Side-chain swaps in a minibinder against Opistoporin-1

The binder covers a mostly helical surface of Opistoporin-1, from Iurida, where aromatic and aliphatic side chains mingle with charged ones. It is a 67-residue minibinder that meets this surface with two helices.

Target sequence: MNRKLLFVTLMVTMLVMQPSEGGKVWDWIKSTAKKLWNSEPVKELKNTALNAAKNLVAEKIGATPSEAGQMPFDEFMDILYE

Starting binder: NLARALYINFLGGVVLIDYISRTIKEGEKEGESEEEVEAKVIKAIEHHETKRNAYFKRVIEEELASQ

Here is the predicted structure of the unmutated complex.
Amino acid sequence: MNRKLLFVTLMVTMLVMQPSEGGKVWDWIKSTAKKLWNSEPVKELKNTALNAAKNLVAEKIGATPSEAGQMPFDEFMDILYE
Amino acid sequence: NLARALYINFLGGVVLIDYISRTIKEGEKEGESEEEVEAKVIKAIEHHETKRNAYFKRVIEEELASQ
């Protein structure tokens, strides 16, 4: 079991909770995203996961990973969860 | 298969966080107001949540149908 995978999933789930209710949630999102994204162990995991996501989306639409990576966020997410 | 669904959710979460990070950085660079940046981030989170929820619903229905 990969604790980093579980931790990242839980954090994303928490980030989608009621952001309109207060500036504290927005401040927490900004701080957490910056801290998590810049930590050394997360950088390697992040890059591996981003490349895996690009490859999976590229396979689904018959494109290259580079083409998949150029897609707008909403379109990319739609295909990833097809 | 639950394991595949958790893997896809992990990938989607990483993509979302990457988008949020880039959106914040770009907003600071372009001098966007905090409200403008927040609106983009909230919209992205809502889109991800909608697709994730629909995806997990399908995964659960497929598991039940296979029995």

Every structure and verdict here reflects how a prediction model sees the interface, and none comes from an experiment. Each round applies one or more swaps to the parent, the best binder so far.

1. What does I17M do in the binder's first helix? It gives a design that is superior by the score and becomes the parent. Isoleucine lies against target V12 and W37, while methionine keeps W37 and trades V12 for L15, T32 and A33. The longer, unbranched chain probably reaches farther along this nonpolar patch.

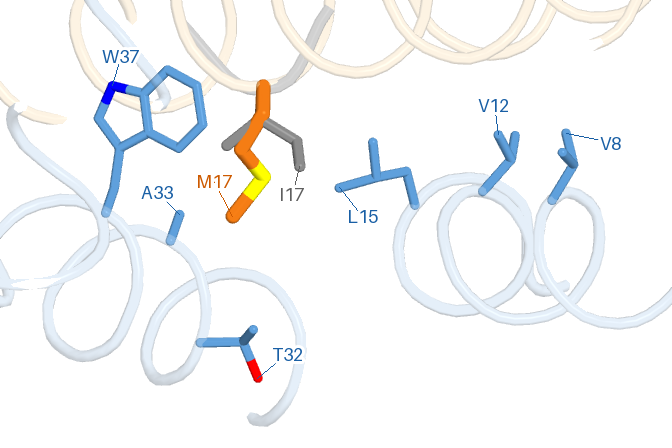
I17M near target V12, L15, T32, A33 and W37, with the old side chain gray, the new one orange and target residues blue. Throughout, dashed lines are the polar contacts of just the one model drawn; the text follows the consensus of the predictions, so the two can differ.

2. How do G13Q, E38R and H47Y fare together? By the score they are superior, and all three carry forward. Binder Q13 reaches target M11 and L15, where glycine only grazed Y81. In the second helix, R38 stays against target W26, and Y47 adds packing on target D78 while keeping a hydrogen bond to it, though the bond to D74's backbone goes. Extra buried surface may help, but no swap can be credited alone.

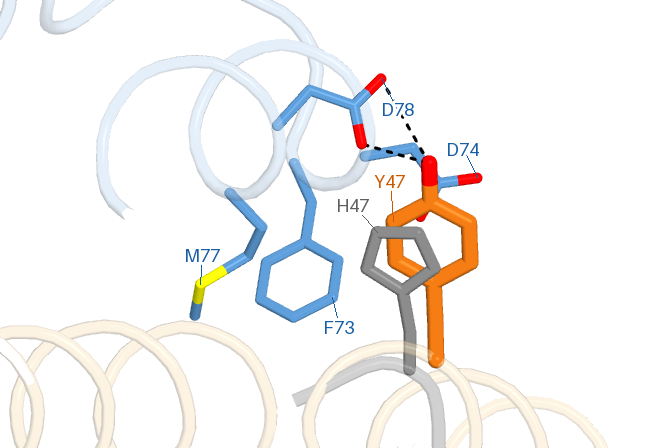
H47Y beside target F73, D74, M77 and D78.

3. What follows from Y55F in the second helix? The score is about level, so the parent stays. Either ring rests on target Y81, suggesting that the binder's hydroxyl contributes little here.

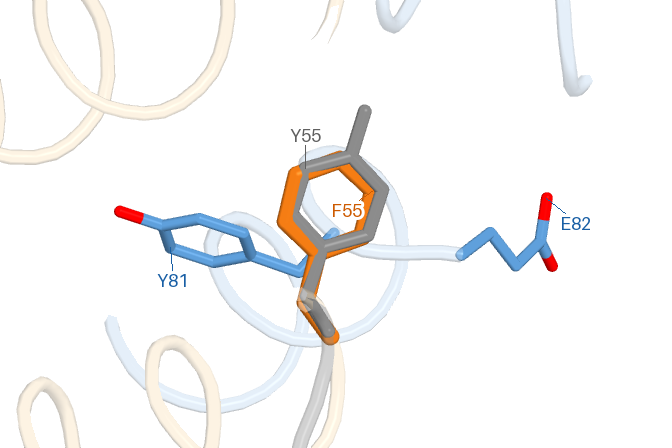
Y55F beside target Y81 and E82.

4. Where do Y7R and D18E, both in the first helix, leave the design? It is superior by the score and takes over as parent. Binder position 7 only skims target A52, now with L56 too. Binder E18 keeps aspartate's hydrogen bond to target W37 and its contact with L50, but stops packing against W37. These contacts do not explain the gain.

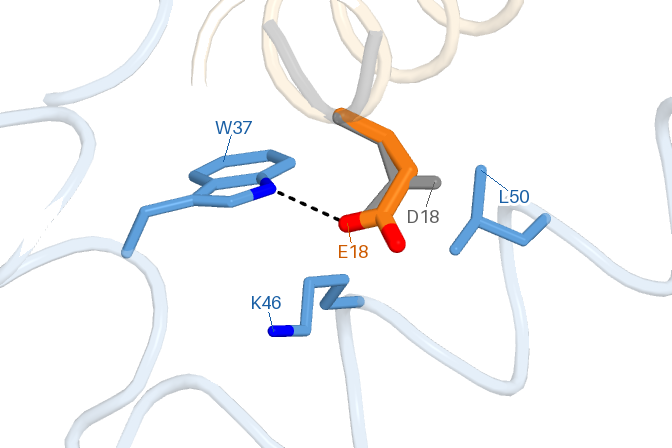
D18E with target W37, K46 and L50.

5. What comes of V14M, E34I and E49Q? The trio is inferior by the score and is dropped. Binder M14 gains target F7, M11 and K46 but leaves L50, and binder Q49 hydrogen-bonds to the backbone of target M17. Binder I34 touches target W26 but cannot supply glutamate's hydrogen bond to it or the salt bridge to K30. That loss may outweigh the added packing.

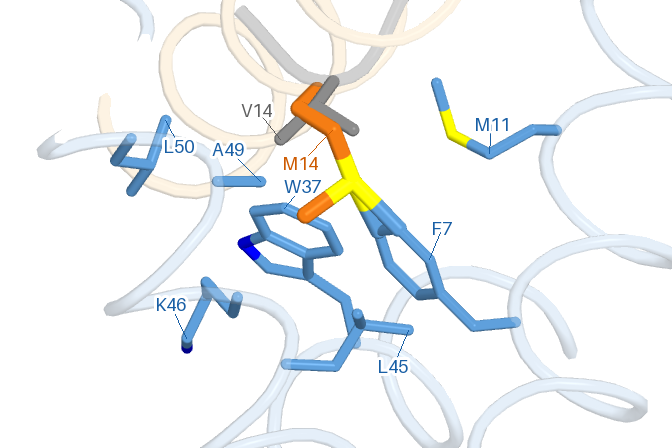
V14M among target F7, M11, W37, K46, A49 and L50.

6. How does the first helix respond to F10S, L16F and S21V? The result is far inferior by the score. Binder S10 has no steady partner, and F16 merely brushes target F73, which leucine packed against. Binder V21 meets target K34 and W37 but lacks serine's hydroxyl, which bonded to target N38 and the A33 backbone. The whole binder also shifts, so the cause is hard to place.

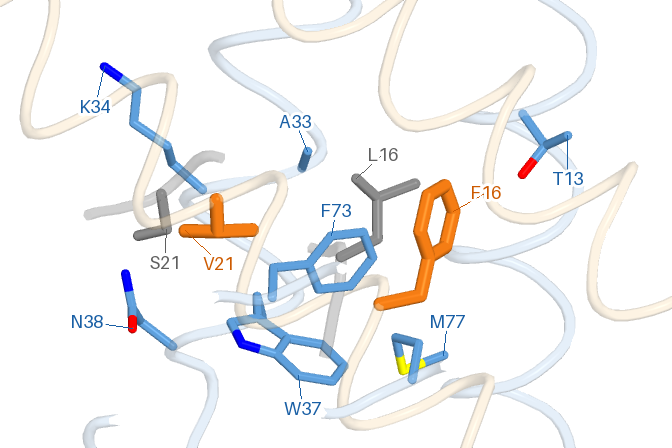
S21V and L16F with target T13, A33, K34, W37, N38 and F73.

7. What is the effect of R52K? The two designs roughly tie by the score, and the parent keeps arginine. Both long, positive side chains lie against target Y81, so arginine's particular head group seems unnecessary.

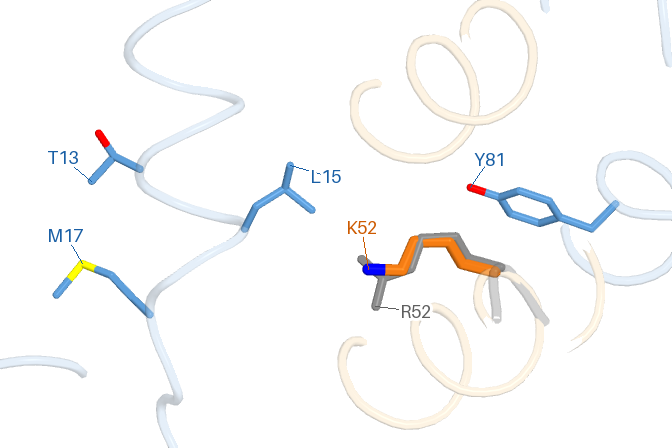
R52K with target T13, L15, M17 and Y81.

8. What happens with Q13Y, M17I and E18W? By the score, this variant is far inferior. Binder Y13 settles on target M11 and L15, while I17 leaves target A33 for F7, L10 and M14. Binder W18 packs against target W37 without glutamate's hydrogen bond. Undoing the first round's swap plausibly contributes, as may the missing bond.

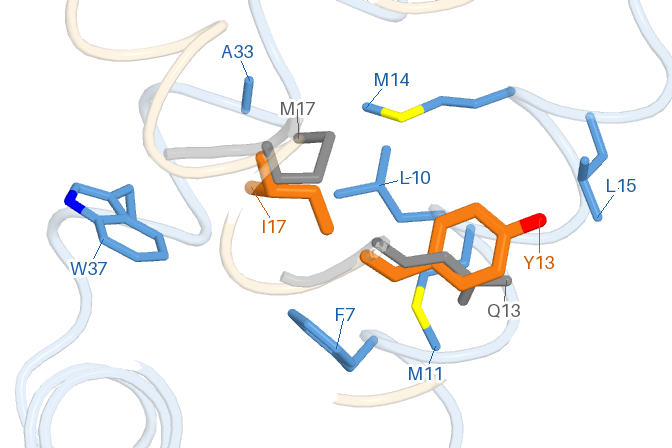
M17I and Q13Y among target F7, L10, M11, M14, L15, A33 and W37.

9. How do I20Y, E34P and R38E compare with the parent? They are far inferior by the score. Binder position 20 remains in only marginal contact. Binder P34 and E38 both let go of target W26, the salt bridge to target K30 disappears, and binder S21 loses its hydrogen bonds. Weaker anchoring around W26 is one likely factor.

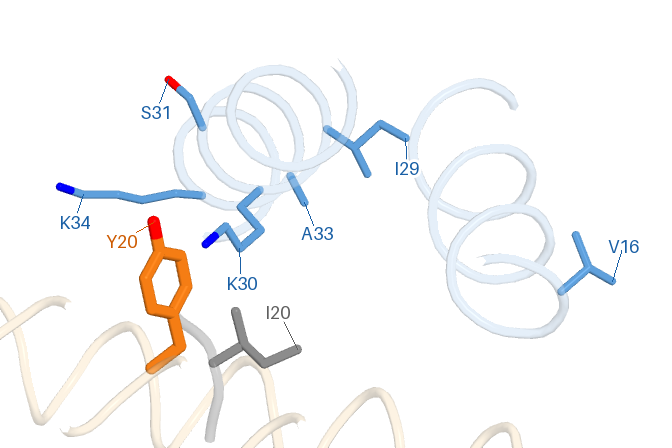
I20Y near target I29, K30, A33 and K34.

10. What do two arginines, I20R and K51R, bring? The pair proves far inferior by the score. Binder R20 rests on target I29, which isoleucine only grazed, and binder R51 keeps the salt bridge to target D78 while adding a bond to its backbone. Elsewhere, binder S21 loses its bond to target A33, and binder I24 leaves target K34. These mixed changes do not readily explain so large a drop.

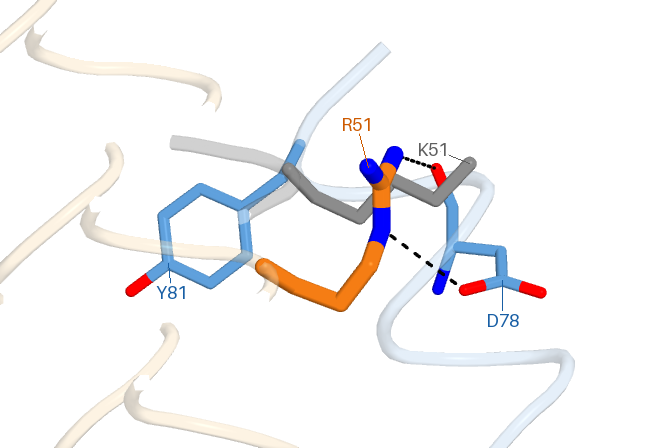
K51R beside target D78 and Y81.

11. What results from I8E, R38L and Y55N? The design is far inferior by the score, and it cannot be placed reliably on the target. In the parent, binder I8 lies on target L80 and Y81, binder Y55 on Y81, and binder R38 on target W26. Putting a charge and a small amide beside Y81 may spoil its nonpolar surroundings, though there are no trustworthy new contacts to check.

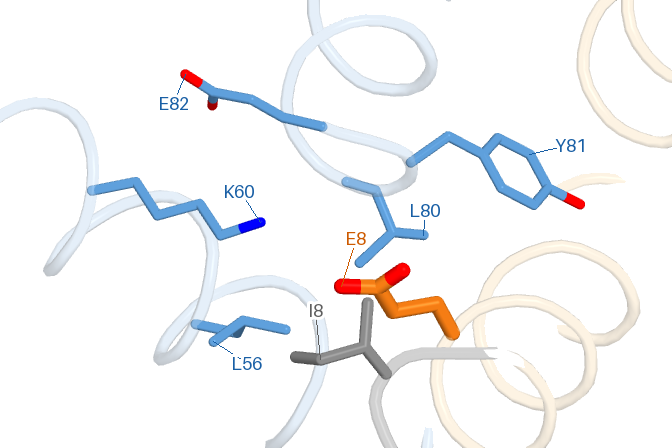
I8E with target L56, K60, L80, Y81 and E82.

12. How does the combination R7W, M17I and E34Y turn out? It comes out far inferior by the score. Binder W7 sits more firmly on target A52, but I17 exchanges target A33 for V12. Binder Y34 touches target W26 with neither the hydrogen bond nor the salt bridge to target K30. The losses echo earlier evidence for methionine at 17 and glutamate at 34, without separating their effects.

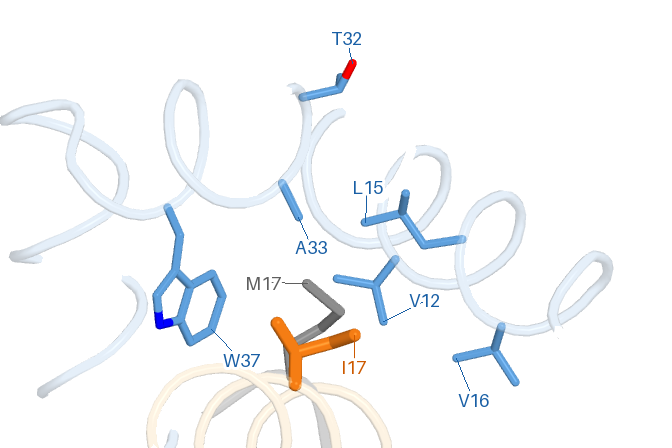
M17I near target V12, L15, T32, A33 and W37.

13. What about G12W, V41W and Y55F? The score marks them far inferior, and no dependable arrangement of the complex emerges. In the parent, binder G12 lies just beside target M77, L80 and Y81, and binder V41 against target W26. Since Y55F alone is neutral, crowding by one or both tryptophans is the likelier cause.

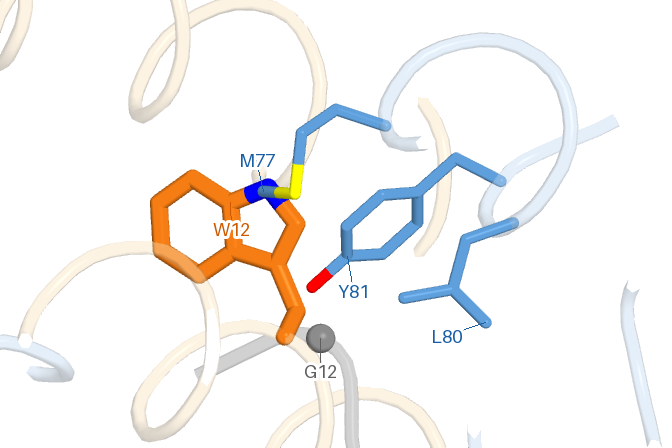
G12W beside target M77, L80 and Y81.

14. Where do G12I, E18W and S21M lead? They yield a design far inferior by the score. Binder I12 now presses on target M77, L80 and Y81, while W18 and M21 both lean on target W37. However, the hydrogen bonds to target W37, A33 and N38 vanish, and binder V14 and V15 lose some packing. The added bulk may displace better-fitting contacts.

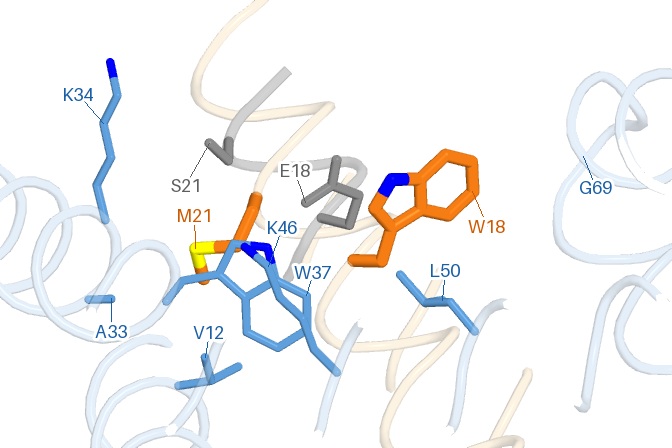
S21M and E18W with target A33, K34, W37, K46 and L50.

15. What changes with N9D, E34Y and R52H? The variant is far inferior to the parent by the score. Binder H52 still meets target Y81, but D9 loses asparagine's hydrogen bond to it. The binder shifts, and its Y34 bonds to the backbone of target V16 and Q18, where glutamate held W26 and K30. Losing polar links on both helices may let it slide.

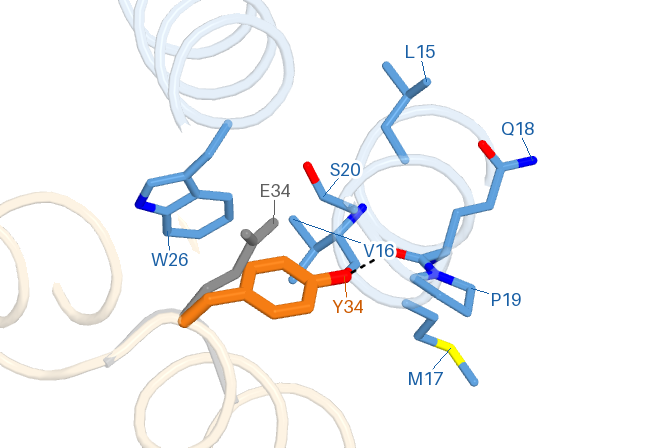
E34Y with target V16, Q18 and W26, the old binder laid onto the new pose.

16. How do E18K and K25V perform? They are inferior by the score, and the parent stands. Binder K18 lies against target W37 and L50 but cannot accept a hydrogen bond from the tryptophan. Binder V25 lacks lysine's bond to target N38, which binder S21 also releases. The lost hydrogen bonds offer a plausible explanation.

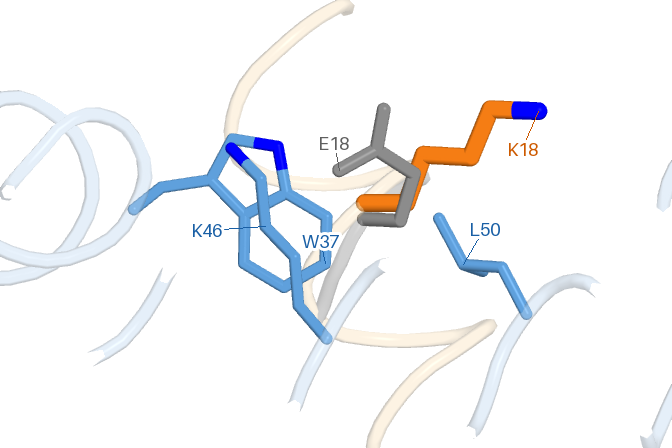
E18K with target W37, K46 and L50.

The best design is the parent made in round 4, which is far superior to the start by the score and has a confidently predicted interface. It carries Y7R, G13Q, I17M, D18E, E38R and H47Y.

Final binder: NLARALRINFLGQVVLMEYISRTIKEGEKEGESEEEVRAKVIKAIEYHETKRNAYFKRVIEEELASQ

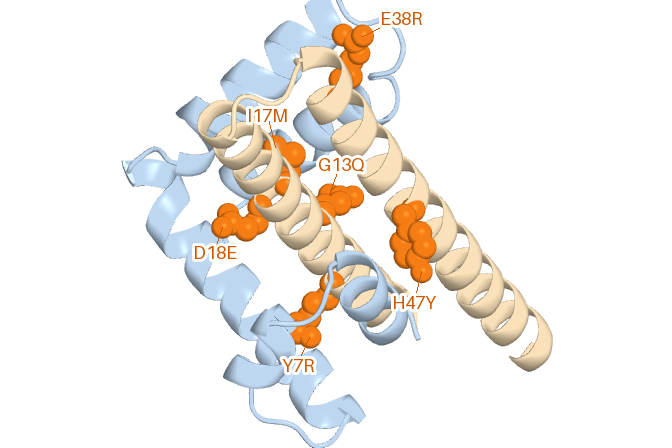
The whole final complex, with the target pale blue, the binder pale orange and side chains that differ from the start as orange spheres.

The predictions favor a nonpolar face on the binder's first helix: I8 on target L80 and Y81, L11 and V14 around target A49, and V15 and L16 on target F73. Flexible methionine at binder position 17, against target A33 and W37, is the only gain traced to a single swap. Around that face they favor hydrogen-bonding side chains: binder N9 to target Y81, E18 to target W37, S21 to target A33 and N38, and K25 to target N38.

On the second helix, they favor E34 linking target W26 and K30, with Y47 and K51 engaging target D78 and H48 bonding to target Y81. Beside Y81, binder position 52 accepts arginine or lysine, and 55 tyrosine or phenylalanine.

The things to avoid are inferred from combined swaps: bulk at binder positions 12, 20 and 41, charge at 8, and trading the polar side chains at 18, 21 and 34 for greasy ones. In these models, extra packing repeatedly fails to make up for lost hydrogen bonds.